# Antibody Fv design against a Nocardioides acyl carrier protein

The target is an acyl carrier protein from Nocardioides.

Target sequence: MTENGRERIERILVQEWSELLPEATVEPSSNIFALGAHSLMIGRIASRCRARHGIDLEFAAFFELPVIRDLARSAAERAAAS

Starting Fv, numbered sequentially along each chain: VH: EVQLVESGGGLVQPGGSLRLSCAASGFTFSSSSMNWVRQAPGKGLEWVSYINSRGSVTYYADSVKGRFTISRDNAKNSLYLQMNSLRAEDTAVYYCARLDFGLPYHLYFDHWGQGTLVTVSS VL: DIQLTQSPSSLSASVGDRVTITCQASQDIYDYVNWYQQKPGKAPKLLIYDASNLHTGVPSRFSGSGSGTDFTFTISSLQPEDIATYYCQQILTPFSITFGGGTKVEIK

Folding the sequences together gives this model.
Amino acid sequence: MTENGRERIERILVQEWSELLPEATVEPSSNIFALGAHSLMIGRIASRCRARHGIDLEFAAFFELPVIRDLARSAAERAAAS
Amino acid sequence: EVQLVESGGGLVQPGGSLRLSCAASGFTFSSSSMNWVRQAPGKGLEWVSYINSRGSVTYYADSVKGRFTISRDNAKNSLYLQMNSLRAEDTAVYYCARLDFGLPYHLYFDHWGQGTLVTVSS
Amino acid sequence: DIQLTQSPSSLSASVGDRVTITCQASQDIYDYVNWYQQKPGKAPKLLIYDASNLHTGVPSRFSGSGSGTDFTFTISSLQPEDIATYYCQQILTPFSITFGGGTKVEIK
């Protein structure tokens, strides 16, 4: 059974954020800034998503859609349109 | 050229309400995050509130949480601040400011309006 | 909240003098410090972003440096039009933005 694009990106974002924030409980509903994320960490997440998973995320998108599930939905929609 | 014009300031009694507006032009307003910053007479700058480009995410300074509501109407290129339960310490010039995202990972206010004065006194 | 302590609160210098203003953060904010100029009766204007980068159109006599908790803003040769109050700002995250108390710069 294949995971839909939104669910895949959501899982990847939870996974990558959990690695950078080992003391936090990261969930799809998490607002990354409420967990202590800052601009340098966002740069690392964006770079890792591209390098490890082939997912392109704009820096501004993390600020516009700080909840992981919302960002994953937006990223999946953008990938499907290209 | 980018322009931000605040309006709606005035004299209001403690406990009263006031709604500020900021009219934007010269850029794609619907793609920009916006802020309110205030300055009490003779004092420094104090950040008040943030709203993302879609209006779906808002943040507030502790001093105004529960009393102020930031909003936007992207069809009208307008930013708003609804101020309720006003106090004397809310007396200030209120500026709207555009947040810009610089490379690689920078945040700053690149354009400010001229400000609108709110005076809260009995 | 992250506190920014700006020093001095005011200064007076002659045209051509080197002016130095400091900003100290209550915790590590990396290089996420901006500097604004506010002339009397006007809105603030961005001069320096991310501690050391000149915003477009800003004269090269303005500069910034520092990282971590200690930041410096410098006017290499003070001009009459530089009479203003200068503010540092931290913006490590969009929900916690603070400004320093300001430094009023005057000409002797």

None of these binders has been made or assayed; all structures and binding effects are computed predictions.

Round 1. Incorporating VH Leu107Ile is predicted to boost affinity greatly. Either side chain in this CDR-H3 position rests against target Phe63, so the differences lie elsewhere. VH Tyr105 reaches target Ala46 and the VL Ile91 backbone gains a hydrogen bond to target Ser39, while VL Tyr30 leaves target His38 and VL Tyr32 loses its bond to the target Leu40 backbone. Isoleucine's branch near the backbone may reseat the neighboring loops. This variant becomes the reference.

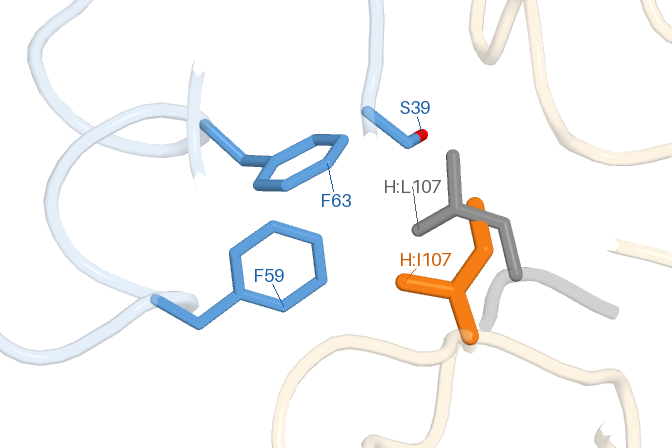
VH Leu107Ile near target Ser39, Phe59 and Phe63, with the old side chain gray, the new one orange and target residues blue. Only one of the repeated predictions is pictured each time, with dashes for its possible hydrogen bonds; only those that persist from model to model count as bonds in the text.

Round 2. Within the binder, VH Phe101Tyr + VH Tyr105Arg + VL Tyr32Trp + VL Phe95Tyr sharply decreases predicted affinity. VH Tyr101 loses target Phe59, VH Arg105 loses target Gly43 and Ala46, VL Trp32 trades target Leu40 for Phe59, and VL Tyr95 loses target Phe63. The pose shifts and the VL Ile91 hydrogen bond disappears. Added bulk and polarity may suit this largely nonpolar surface poorly. The reference stays.

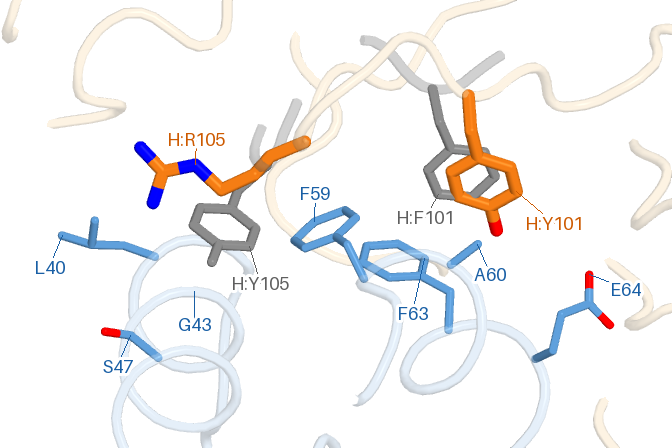
VH Phe101Tyr + VH Tyr105Arg near target Leu40, Gly43, Phe59, Ala60 and Phe63.

Round 3. VH Ser53Ala + VH Leu103Pro + VH Tyr105Asn + VL Ser96Pro is a predicted gain for binding. In CDR-H2, VH Ala53 keeps only its backbone hydrogen bond to target Glu64. VH Ser33 releases that glutamate, and VH Arg54 engages it through a salt bridge and a backbone bond. VH Asn105 retains just target Phe59. Neither proline has steady target contact, though both may stiffen their loops. Credit cannot be divided, and all four mutations enter the reference.

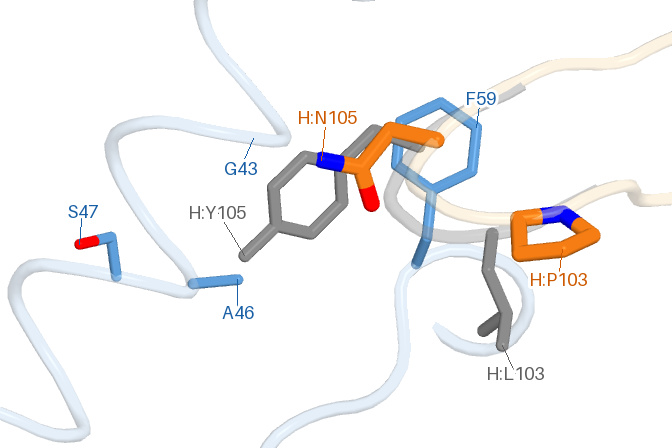
VH Tyr105Asn + VH Leu103Pro near target Gly43, Ala46, Ser47 and Phe59.

Round 4. The VL Tyr30Gly variant's modelled grip on the target is about as tight as before. Glycine gives up the CDR-L1 ring's contact with target Leu40, which therefore seems dispensable. The reference keeps tyrosine.

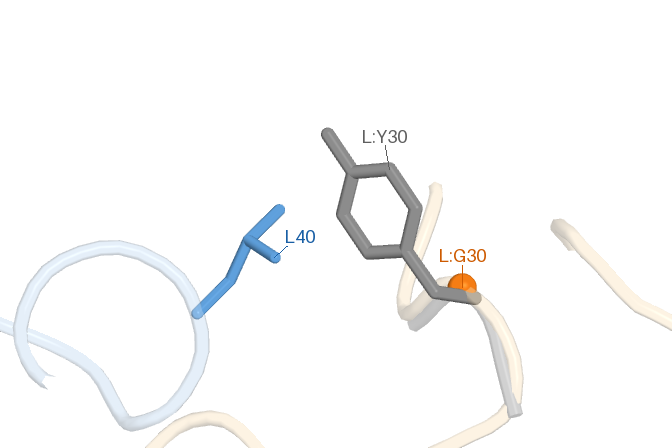
VL Tyr30Gly beside target Leu40.

Round 5. Incorporating VH Arg54Ser is expected to leave affinity about the same. Serine gives up the salt bridge to target Glu64 and the contact with Leu65, but hydrogen-bonds to Glu64 through both side chain and backbone. A neutral donor apparently serves as well as a charge. The reference keeps arginine.

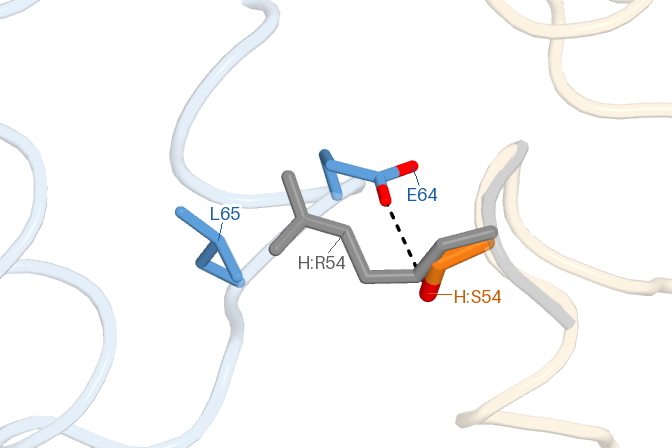
VH Arg54Ser beside target Glu64 and Leu65.

Round 6. Within the binder, VH Ile107Tyr + VL Leu92Asn hardly alters predicted affinity. VH Tyr107 adds target Phe59 to the existing Phe63 contact. In CDR-L3, VL Asn92 lies against target His38 and bonds to Ser39 as leucine does, plausibly because those bonds use its backbone. Neither mutation is kept.

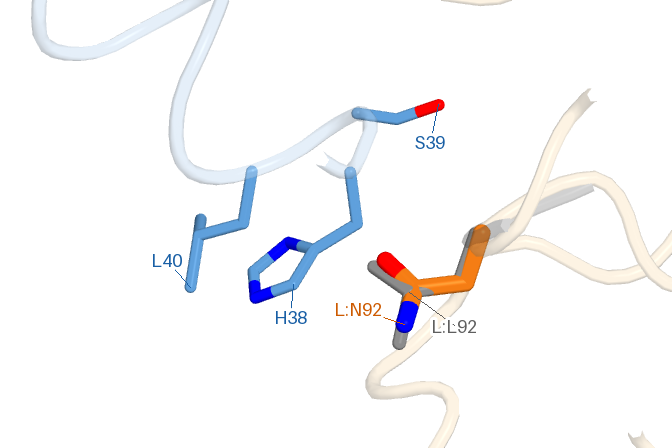
VL Leu92Asn beside target His38, Ser39 and Leu40.

Round 7. VH Phe109Met + VL Pro94Ile is a computed gain for binding. VL Ile94 keeps target Phe63 but leaves Phe33, VL Phe95 leaves target Phe63, and VH Ile107 extends to target Phe59. VH residue 109 has no steady target contact before or after. The nonpolar side chains may fit better around the target's aromatic rings, though neither mutation is isolated. Both join the reference.

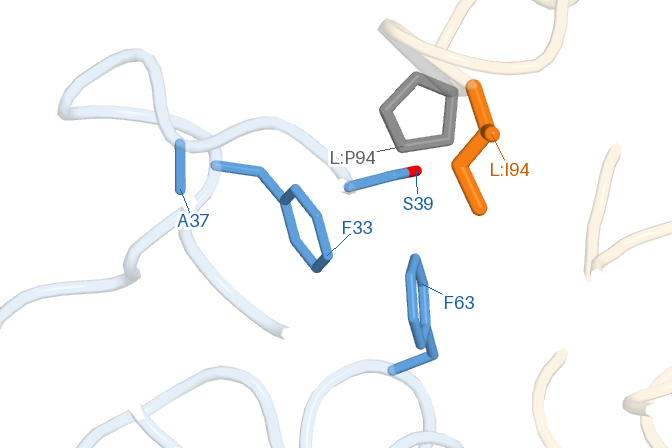
VL Pro94Ile near target Phe33, Ala37, Ser39 and Phe63.

Round 8. The VH Asn52Ser + VH Phe101Tyr + VL Tyr32Phe + VL Phe95Trp variant's predicted grip is far looser than before. The three aromatic replacements keep their partners. The shorter VH Ser52, however, loses the hydrogen bond to the target Glu64 backbone, and VH Arg54 disengages from that residue. Disruption of CDR-H2 is a plausible cause, but the other mutations may contribute. The reference stands.

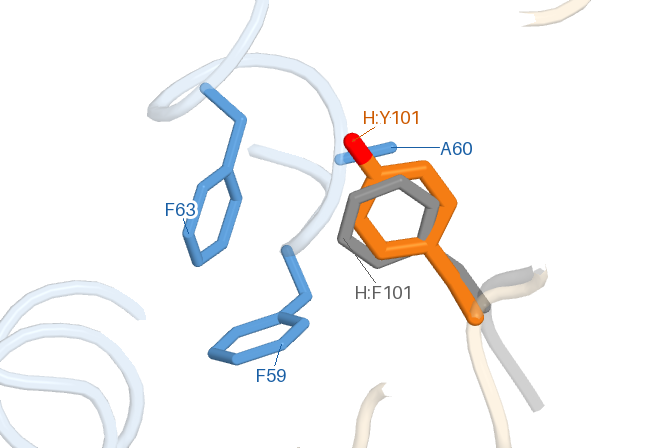
VH Phe101Tyr beside target Phe59, Ala60 and Phe63.

Round 9. Incorporating VH Asn52His is predicted to reduce affinity severely. Histidine only grazes target Phe63, Glu64 and Pro66, the bond to the Glu64 backbone is lost, and VH Arg54 again lets go. Together with round 8, this suggests that asparagine's reach and amide geometry position the loop. The reference keeps it.

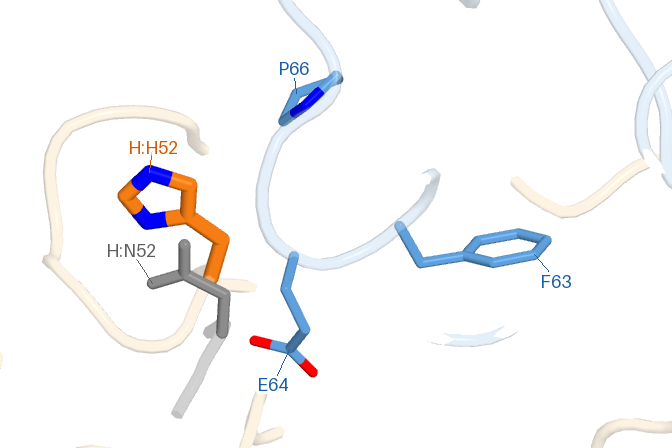
VH Asn52His beside target Phe63, Glu64 and Pro66.

Round 10. Within the binder, VL Tyr32Arg leaves predicted affinity essentially unchanged. This CDR-L1 position loses target Ser39 but keeps Leu40, which VL Leu92 now also touches. Arginine's long aliphatic stem may substitute for the ring. The reference is unchanged.

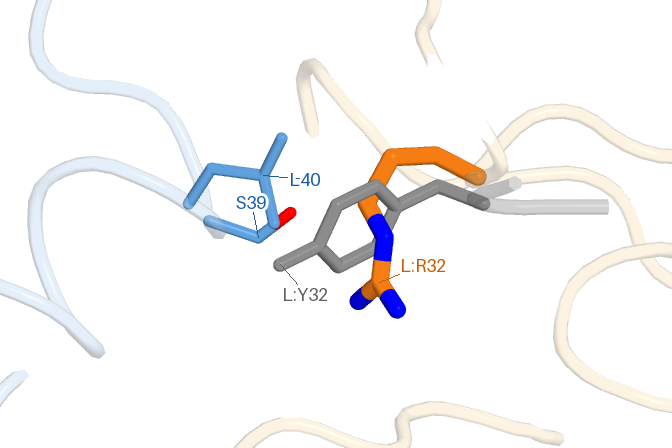
VL Tyr32Arg beside target Ser39 and Leu40.

Round 11. VL Tyr30Phe is roughly binding-neutral in the model. Either ring leans on target Leu40, and the hydroxyl seems unneeded, consistent with the tolerance of glycine here. The mutation is not kept.

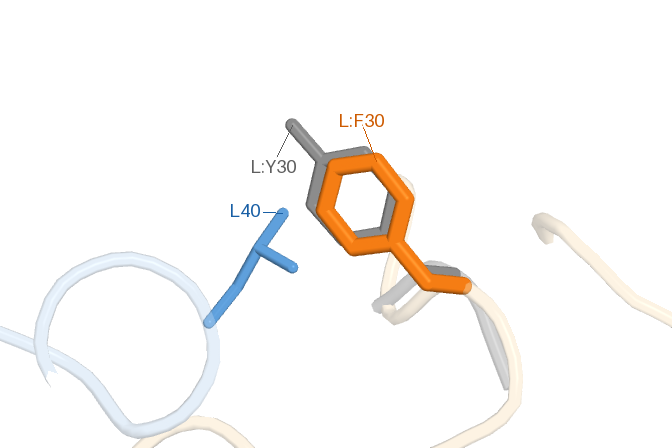
VL Tyr30Phe beside target Leu40.

Round 12. The VH Phe101His + VL Tyr32Leu variant's expected grip is looser than before. VH His101 still meets target Phe59, Ala60 and Phe63, but with a smaller, more polar ring. VL Leu32 loses target Leu40 and merely brushes Ser39, while VL Phe95 regains target Phe63. Either mutation could weaken the nonpolar packing. The reference stays.

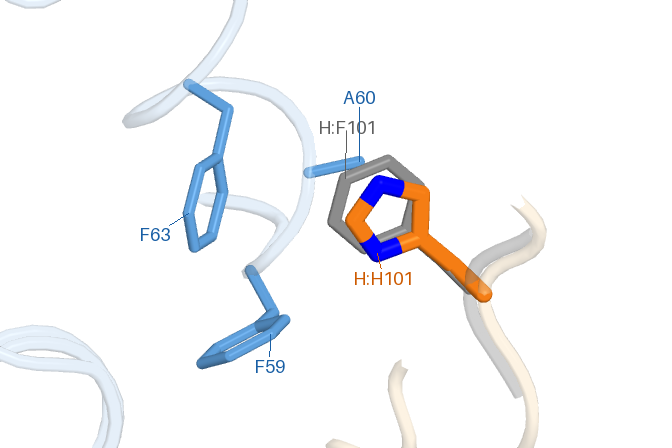
VH Phe101His beside target Phe59, Ala60 and Phe63.

Round 13. Incorporating VH Tyr50Lys is predicted to reduce affinity steeply. Tyrosine in this CDR-H2 position hydrogen-bonds to the target Phe63 backbone, whereas lysine scarcely reaches that residue. VH Ser33 takes over target Glu64 from VH Arg54, evidently without compensating. The rigid ring probably holds its hydroxyl where a flexible, charged chain cannot. The reference keeps tyrosine.

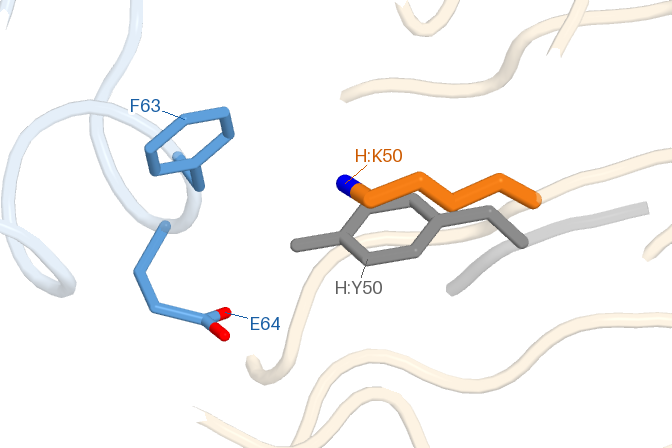
VH Tyr50Lys beside target Phe63 and Glu64.

Round 14. Within the binder, VH Asn105Ser + VH Ile107Ser + VL Ile91Phe + VL Leu92Ile greatly decreases computed affinity. VH Ser105 keeps target Phe59, both VL positions keep their backbone bonds to target Ser39, VL Ile92 adds target Leu40, and VL Phe95 regains target Phe63. Small, polar VH Ser107 loses both target Phe59 and Phe63, making it the leading suspect, though it is not tested alone. None is kept.

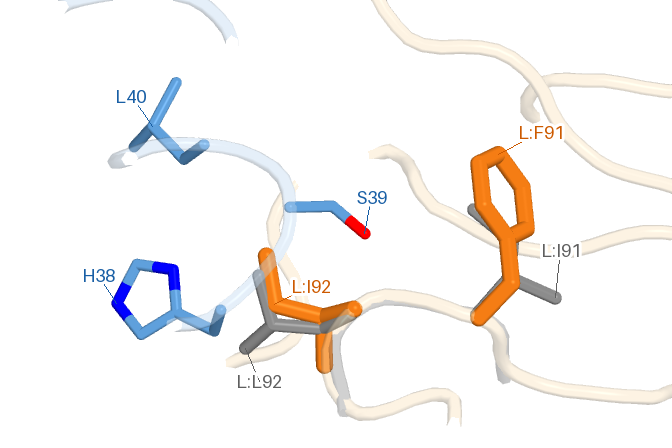
VL Leu92Ile + VL Ile91Phe beside target His38, Ser39 and Leu40.

Round 15. VH Phe101Arg is a large predicted loss for binding. Arginine forms salt bridges with target Glu58 and Glu64 and still touches Ala60, but abandons Phe59 and Phe63. VH Arg54 also loses target Glu64. The new charge pairs apparently cannot replace a nonpolar ring against these helical residues. The reference keeps phenylalanine.

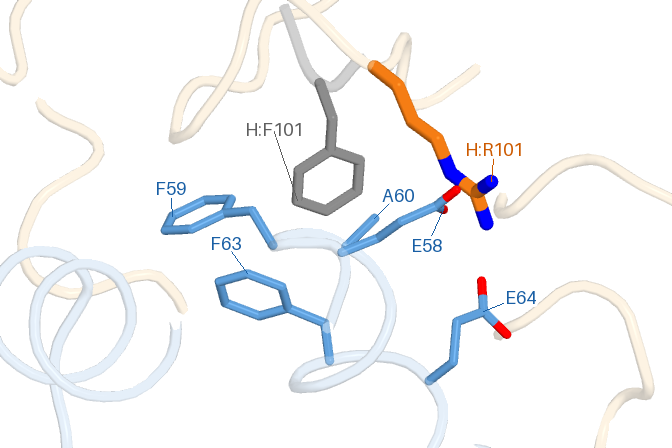
VH Phe101Arg near target Glu58, Phe59, Ala60, Phe63 and Glu64.

Round 16. The VH Tyr50Glu + VH Val57Leu variant's modelled grip is much looser than before. Its placement on the target is too uncertain to assign contacts. Glutamate removes the hydroxyl that bonds to the target Phe63 backbone and may repel target Glu64, while leucine enlarges the side chain facing target Pro66. The reference stands.

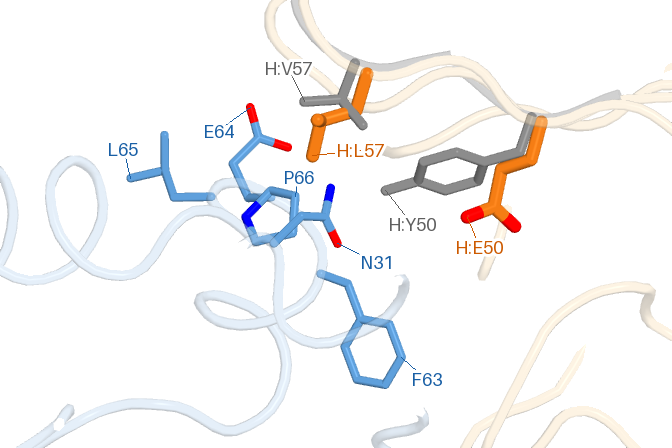
VH Val57Leu + VH Tyr50Glu laid onto the reference pose, near target Phe63, Glu64 and Pro66.

Round 17. Incorporating VH Tyr59Asn + VH Phe101Ile + VL Leu92Ile + VL Ile94Thr is expected to reduce affinity drastically. In the reference, VH Tyr59 hydrogen-bonds to target Asn31, VH Phe101 and VL Ile94 share target Phe63, and VL Leu92 meets target His38 and Ser39. The variant has no reliable docking position, so contacts cannot identify the cause. It is not kept.

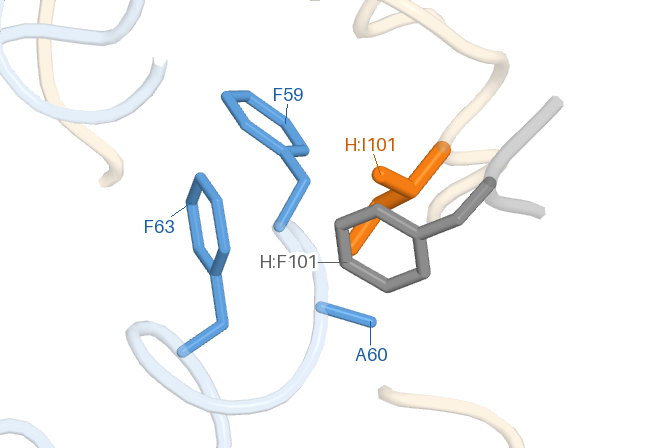
VH Phe101Ile with target Phe59, Ala60 and Phe63.

Round 18. Within the binder, VL Ile91Ser + VL Leu92Arg strongly decreases predicted affinity. The backbone bonds to target Ser39 persist and VL Arg92 even adds a hydrogen bond to target His38, so the contacts do not explain the drop. Losing isoleucine's bulk or adding a charge might unsettle CDR-L3. The reference is unchanged.

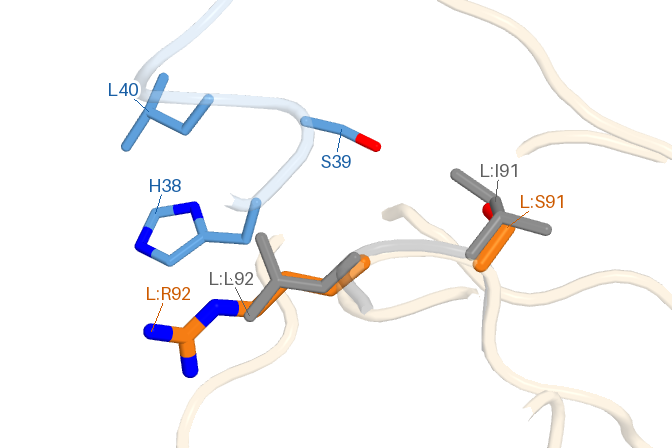
VL Leu92Arg + VL Ile91Ser beside target His38, Ser39 and Leu40.

The best design is the round 7 reference, carrying VH Ser53Ala + VH Leu103Pro + VH Tyr105Asn + VH Leu107Ile + VH Phe109Met + VL Pro94Ile + VL Ser96Pro. Its interface is modelled with confidence, and its predicted binding is far stronger than the starting Fv's.

Final sequence: VH: EVQLVESGGGLVQPGGSLRLSCAASGFTFSSSSMNWVRQAPGKGLEWVSYINARGSVTYYADSVKGRFTISRDNAKNSLYLQMNSLRAEDTAVYYCARLDFGPPNHIYMDHWGQGTLVTVSS VL: DIQLTQSPSSLSASVGDRVTITCQASQDIYDYVNWYQQKPGKAPKLLIYDASNLHTGVPSRFSGSGSGTDFTFTISSLQPEDIATYYCQQILTIFPITFGGGTKVEIK

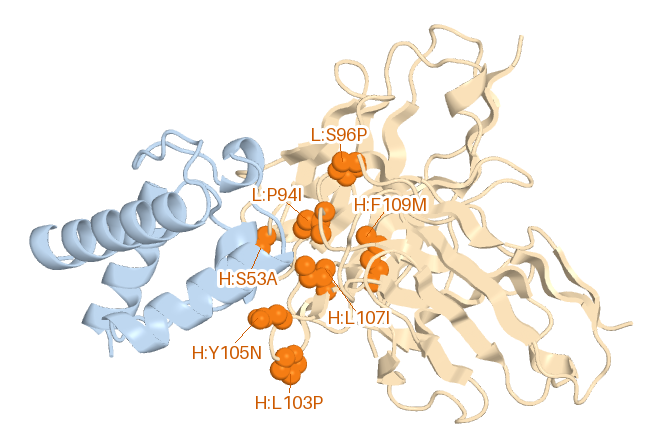
The whole final complex, with the target pale blue, the binder pale orange and side chains that differ from the start as orange spheres.

The predictions favor nonpolar cover over target Phe59, Ala60 and Phe63: phenylalanine at VH 101 and a sizeable hydrophobic residue such as isoleucine at VH 107, supported by VL Ile94, with VL Phe95 against target Phe33. They also favor precisely placed hydrogen bonds from VH Tyr50 and VH Asn52 to the backbone of target Phe63 and Glu64, while VH 54 can meet Glu64 with either arginine or serine. CDR-L3 holds target Ser39 through its backbone, yet side chains still matter there, and both variants replacing VL Ile91 fare poorly, albeit alongside other mutations.

The predictions allow more freedom near target Leu40, where VL 30 accepts glycine or phenylalanine and VL 32 accepts arginine. They argue against replacing VH Tyr50, Asn52 or Phe101, against a small polar residue at VH 107, and against trading aromatic packing for salt bridges.